# A nanobody against a DUF3630 domain-containing protein

The target is a DUF3630 domain-containing protein from Alteromonadaceae.

Target sequence: MQQLTAEALKQQASRQDELILLAFPLPDTPARANQFANRLGVVLDAVPQPPEWGADRMQVIYSAGELRFLLCIEWLCDAMWLEPAGGAASNTDTLWQHISSK

Starting nanobody, numbered sequentially along its chain: DVQLVESGGGLVQAGGSLGLSCAASGTISPIFREGWYRQAPGKQREMVATSTLRGRPDYADSAKGRFTISRDNAKNTVYLQMNSLKPEDTAVYYCNYLSPDRGGGLNDYWGQGTQVTVSS

Every structure and outcome described here is a computational prediction, and none is a measurement.

## The binder's CDR loops

The first step is P30->R/G105->Y. In CDR1, P30 rests on target Q16 and L19, while G105 in CDR3 grazes target R57. Predicted binding is greatly reduced, and the starting nanobody remains the working design. The model cannot place the variant reliably, so the contacts do not show which mutation is responsible.

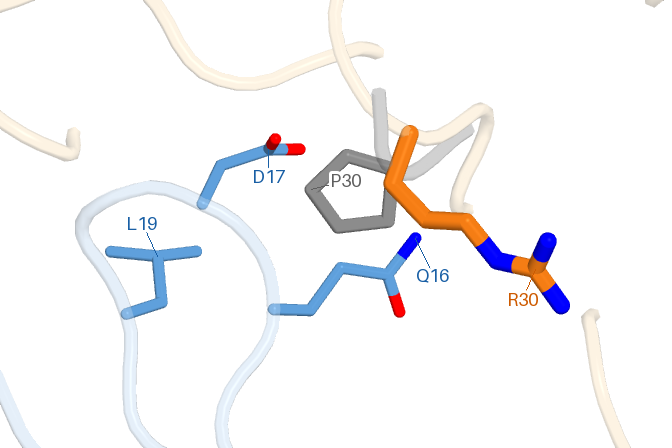
P30->R laid onto the earlier pose near target Q16, D17 and L19, with the old side chain gray, the new one orange and target residues blue. Only one of the repeated predictions is pictured each time, with dashes for its possible hydrogen bonds; some don't hold up in repeat predictions, and the text doesn't count them.

In R33->I/R54->W/G104->H, the original R33 lies against target L76 and C77, R54 hydrogen-bonds to the backbone of target F24 and D78, and G104 skims a surface that includes target W81 and E83. The variant is much less likely to bind, by the model, and is set aside. No dependable pose emerges. Tryptophan cannot reproduce arginine's array of hydrogen-bond donors, which may be part of the cost.

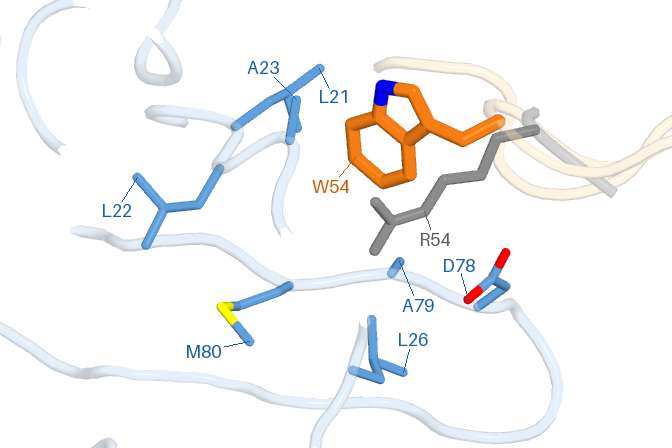
R54->W near target L21, A23, D78 and A79.

Next comes F32->I/R33->S/L98->G. F32 sits among target L21, C77, A79 and W81, R33 meets target L76 and C77, and L98 also touches that cysteine. The step is predicted to be strongly deleterious and is dropped. Its pose is uncertain, but all three mutations shrink side chains around target C77, plausibly leaving a nonpolar patch poorly covered.

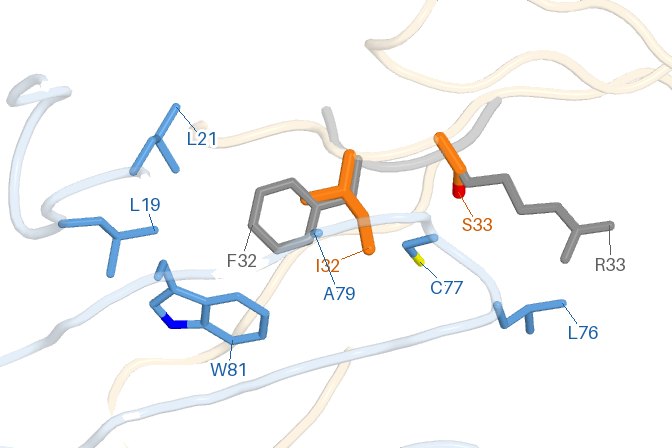
F32->I/R33->S laid onto the earlier pose, with target L21, L76, C77, A79 and W81.

L53->F/G105->R/L106->I alters a CDR2 leucine with no lasting target contact, the glycine beside target R57, and a leucine resting on target E74 and C77. Predicted binding is improved, and this becomes the working design. F53 now reaches target A79, R105 finds no steady partner, and I106 retains only target E74. The ring may extend the nonpolar contact, and arginine may suit the target's net negative charge, but the contributions cannot be separated.

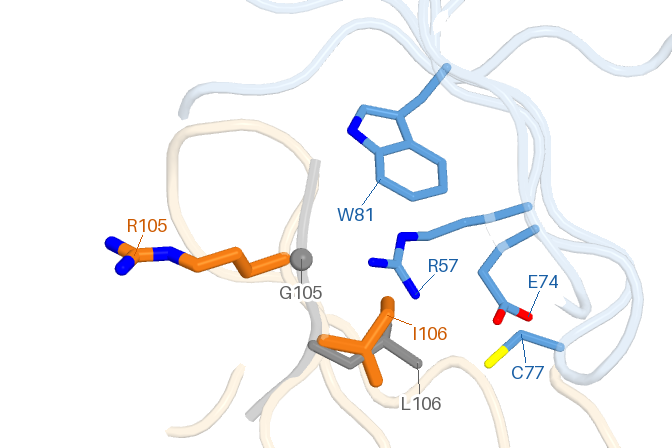
L106->I/G105->R with target R57, E74, C77 and W81.

## Around target Q16, D78 and E83

F32->R/R54->L/G103->D acts on all three loops. F32 covers the patch around target A79 and W81, and the G103 backbone hydrogen-bonds to target E83. R54 forms a salt bridge with target D78 and bonds to the target backbone at L22, F24 and D78. The result is expected to be a much weaker binder and is not kept. The nanobody shifts on the target: R32 only brushes target C77, L54 settles on target L21 and A23, and D103 has no stable contact. Likely costs are a charge brought to a nonpolar patch, the lost arginine bonds and an acid introduced near target E83.

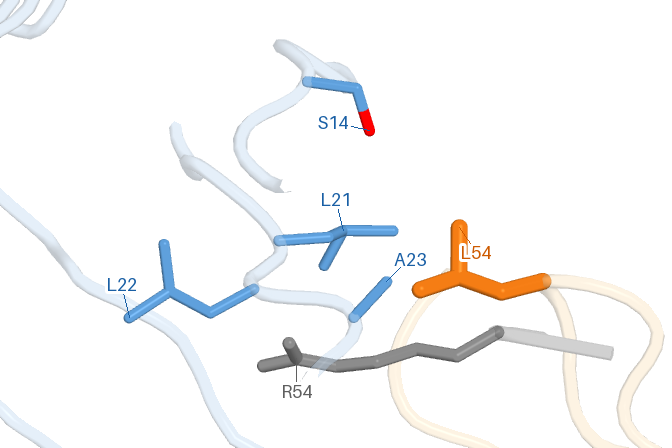
R54->L with the old binder laid onto the new pose, near target S14, L21, L22 and A23.

P30->F/D101->N replaces the proline on target Q16 and L19 and an aspartate in marginal contact with target E83. The pair is superior by the score and is carried forward. F30 lies on target Q16, and N101 stays at the fringe of target E83. Elsewhere, F32 gains target L19 and R54 packs against target A23, although S29 loses its hydrogen bond to target D17. Removing a negative charge near a glutamate may ease repulsion, and the ring may seat CDR1 better.

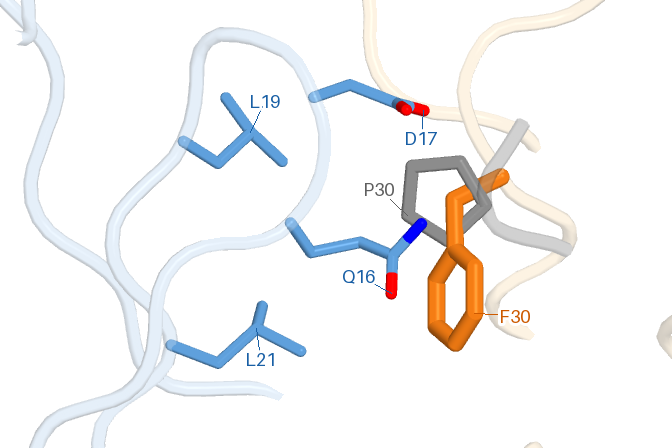
P30->F beside target Q16, D17, L19 and L21.

The step R54->S/G103->S/G104->V changes the arginine that grips target D78 and the target backbone from L22 to F24, along with glycines whose backbones now both bond to target E83. Predicted binding is sharply reduced, so the working design stands. The model finds no convincing arrangement. Serine is probably too short to replace arginine, and side chains at 103 and 104 may disturb a turn that depends on glycine's flexibility.

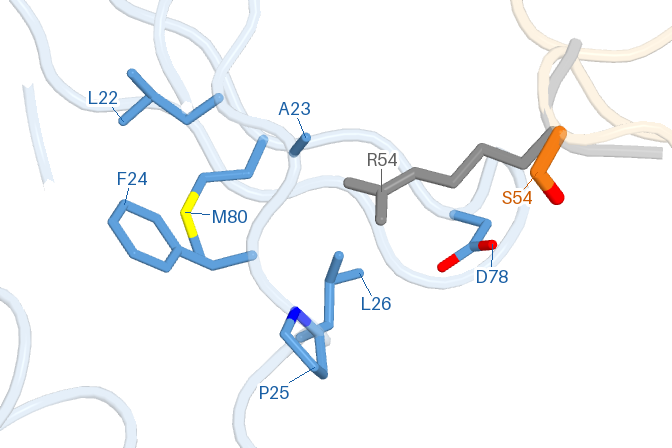
R54->S laid onto the earlier pose, near target L22, A23, F24 and D78.

## The binder's periphery

I28->L/S99->T makes conservative changes in CDR1 and CDR3, at residues without persistent target contact. The step is predicted to be essentially neutral and is not adopted. Neither new side chain engages the target, which fits the outcome.

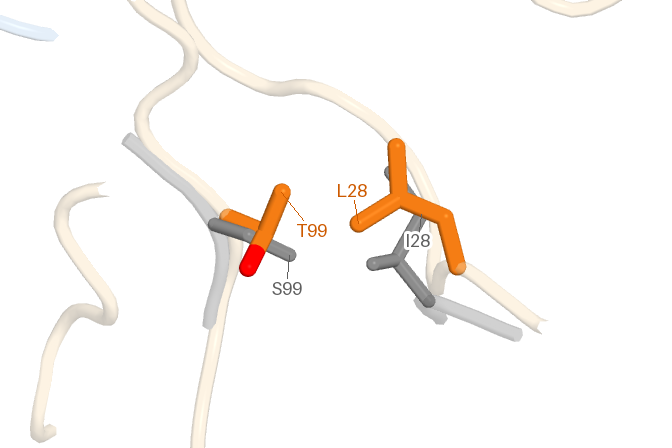
I28->L/S99->T, with no target residue near enough to draw.

P57->T/S99->T pairs the same CDR3 mutation with one in CDR2, again at positions lacking a steady target partner. This variant is more likely to bind, by the model, and becomes the working design. Neither threonine makes lasting contact, but S29 regains its bond to target D17 while F32 leaves target L21. Since S99->T brings no evident gain in the previous step, P57->T is the likelier contributor, perhaps by freeing the CDR2 backbone. Direct contacts do not explain the result.

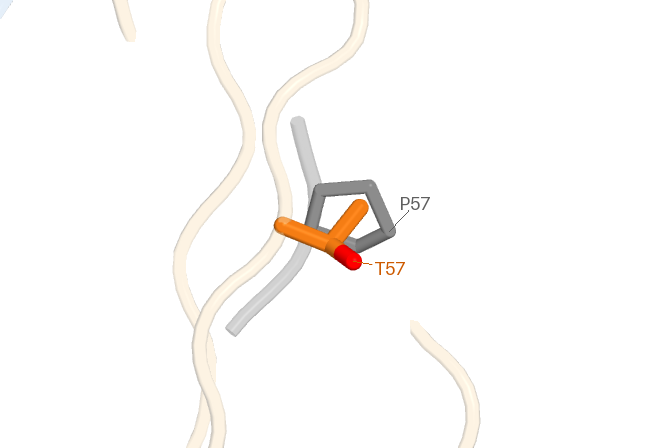
P57->T, with no target residue within drawing range.

## CDR2 and the neighboring loops

In R54->F/R56->L, the first arginine bonds to the backbone of target A23 and F24 and pairs with target D78, which the second only grazes. The variant is far inferior by the score and is discarded. F54 lies on target L21 and A23, L56 meets target D78, and F53 moves from target A79 to L21. Nonpolar contact appears to be a poor exchange for hydrogen bonds and positive charge beside an aspartate.

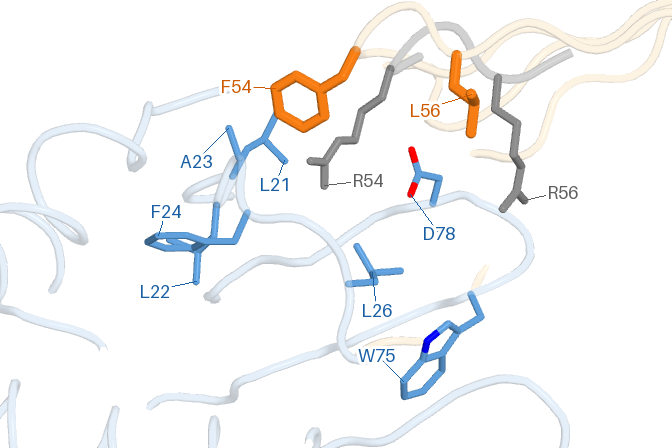
R54->F/R56->L with target L21, A23, F24 and D78.

F30->V/F53->Y/G104->W follows. In the working design, F30 touches target Q16 and L21, F53 rests on target A79, and the G104 backbone bonds to target E83. A much weaker binder is expected, and the mutations are left behind. V30 keeps only target Q16, Y53 spans target L21 and A79, and S29 releases target D17. W104 spreads over target E52 to G54 and R57 to Q59, its backbone bonding to target R57 and Q59 in place of E83. Despite this broad new contact, the bulky residue may draw CDR3 out of a more favorable position.

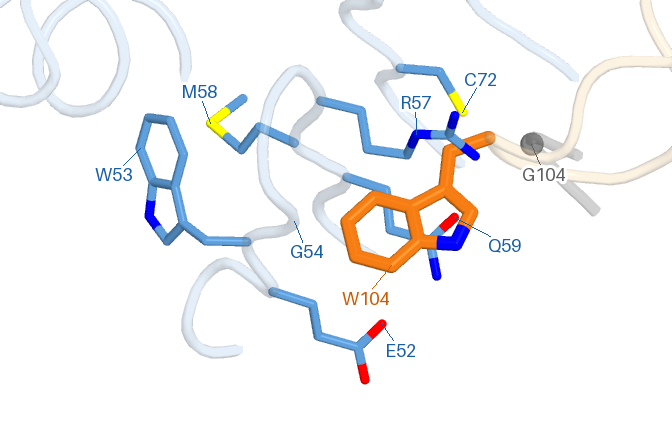
G104->W among target E52, W53, R57, M58 and Q59.

T52->I/N101->K/I106->P involves a threonine against target C77 and D78, the asparagine near target E83, and an isoleucine on target E74. The combination is predicted to be highly deleterious and goes no further. Without a trustworthy pose, the cause is open. Isoleucine may crowd the polar surroundings of target D78, or proline may distort CDR3.

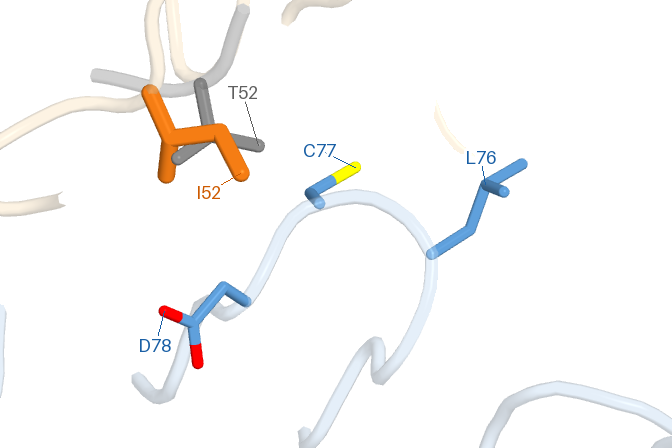
T52->I next to target L76, C77 and D78.

F30->P/N101->D restores two starting residues, replacing the ring on target Q16 and L21 and the amide near target E83. Predicted binding is reduced, so F30 and N101 stay. P30 touches only target Q16, and D101 remains at the edge of target E83. S29 loses target D17, F32 trades target L19 for L21, and L98 gains target L76. The reversal supports the earlier gain from this pair, still without separating packing from charge.

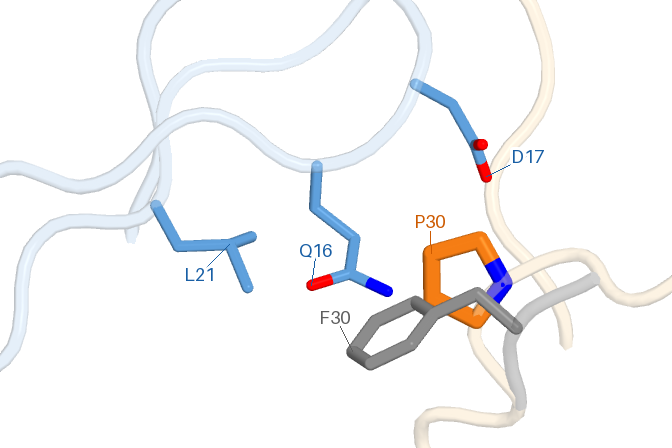
F30->P beside target Q16, D17 and L21.

F32->R/R54->F swaps two side chains. F32 is nestled among target L19, C77, A79 and W81, while R54 holds target D78 and the backbone of target A23 and F24. By the model, the swapped design is far less likely to bind, and it is rejected. It has no reliable pose. Composition is unchanged, which suggests that placement matters, with the ring suited to the nonpolar patch and arginine to the hydrogen-bond acceptors.

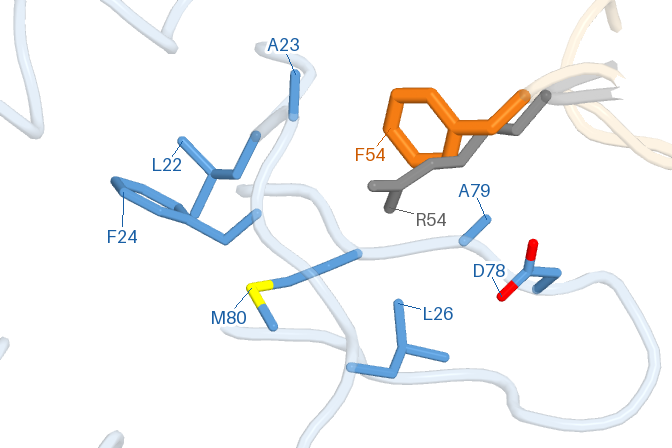
R54->F near target L22, A23, F24 and D78.

## The CDR3 glycines and target E83

R33->F/G104->M replaces an arginine that bonds to the backbone of target L76 and leans on target C77, together with a glycine bonded to target E83. Predicted binding is greatly reduced, and the working design is retained. F33 touches target L76 and C77 but cannot supply the hydrogen bond. M104, much like tryptophan before it, reaches target E52, W53 and R57 to Q59, with backbone bonds to target R57 and Q59. These contacts apparently fail to compensate for the polar ones given up.

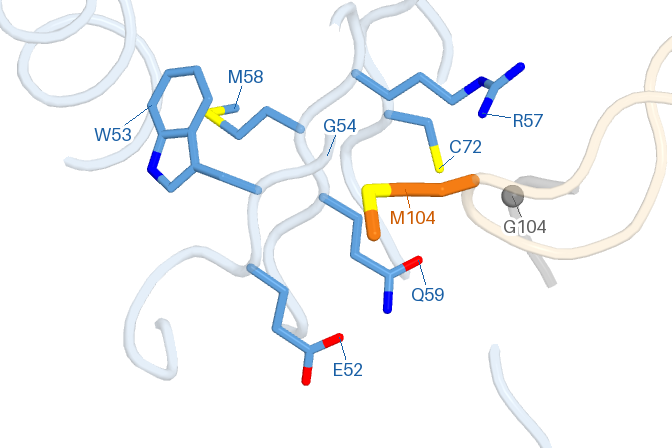
G104->M among target E52, W53, R57, M58 and Q59.

G103->L/G104->D changes only the glycines, both of which bond through their backbones to target E83. The step is predicted to be severely deleterious and is not taken forward. Neither new residue holds a target contact, and target D17 bonds to the binder's F30 backbone instead of S29. This is the most direct evidence that the glycine pair matters, probably because it lets the backbone approach target E83, whose charge would also repel an aspartate.

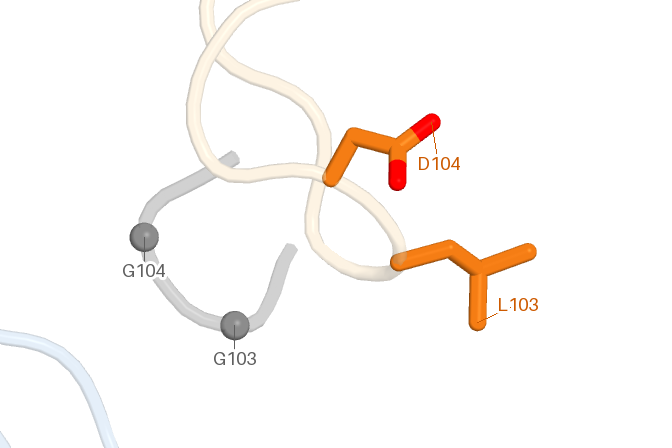
G103->L/G104->D with the old binder laid onto the new pose and no target residue close enough to draw.

R54->E/N101->V/G103->I alters the arginine at target A23, F24 and D78, the asparagine bordering target E83, and a glycine bonded to that glutamate. The variant is expected to be a far weaker binder and is set aside. The model settles on no clear pose. Glutamate at 54 would face a like charge with no hydrogen bonds to donate, and branched I103 may obstruct the CDR3 turn.

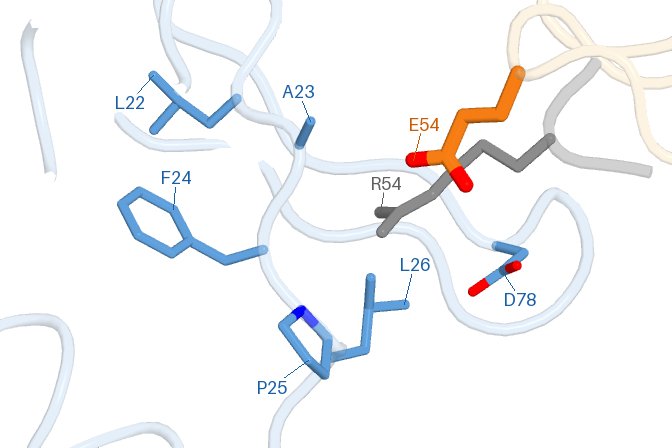
R54->E near target L22, A23, F24 and D78.

## The whole interface

The best design overall is the working design, carrying P30->F/L53->F/P57->T/S99->T/D101->N/G105->R/L106->I. Its predicted binding is greatly improved over the start, and its interface is modelled with confidence.

Final sequence: DVQLVESGGGLVQAGGSLGLSCAASGTISFIFREGWYRQAPGKQREMVATSTFRGRTDYADSAKGRFTISRDNAKNTVYLQMNSLKPEDTAVYYCNYLTPNRGGRINDYWGQGTQVTVSS

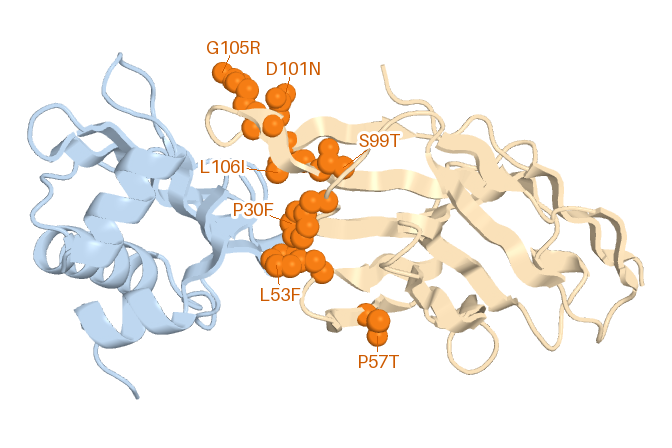
The final complex, with the target pale blue, the binder pale orange and side chains that differ from the start as orange spheres.

The predictions favor a binder that covers the target's nonpolar patch and satisfies the polar groups around it. At the center, aromatic F32 covers target L19, C77, A79 and W81, flanked by F30 on target Q16 and L21 and F53 on target A79. Binder T52, L98, P100 and I106 complete the packing.

Around this patch, the favored side chains donate hydrogen bonds: arginine at 54 for target D78 and the backbone of target A23 and F24, arginine at 33 for the backbone of target L76, and serine at 29 for target D17. Near target E83, the model prefers glycines at binder 103 and 104 and a neutral amide at 101.

Because the mutations come in groups, these individual preferences are inferences. Taken together, the predictions argue against replacing binder F32, R33 or R54, adding side chains to the glycine pair, or placing acids near target D78 and E83, even when a substitution brings new contacts.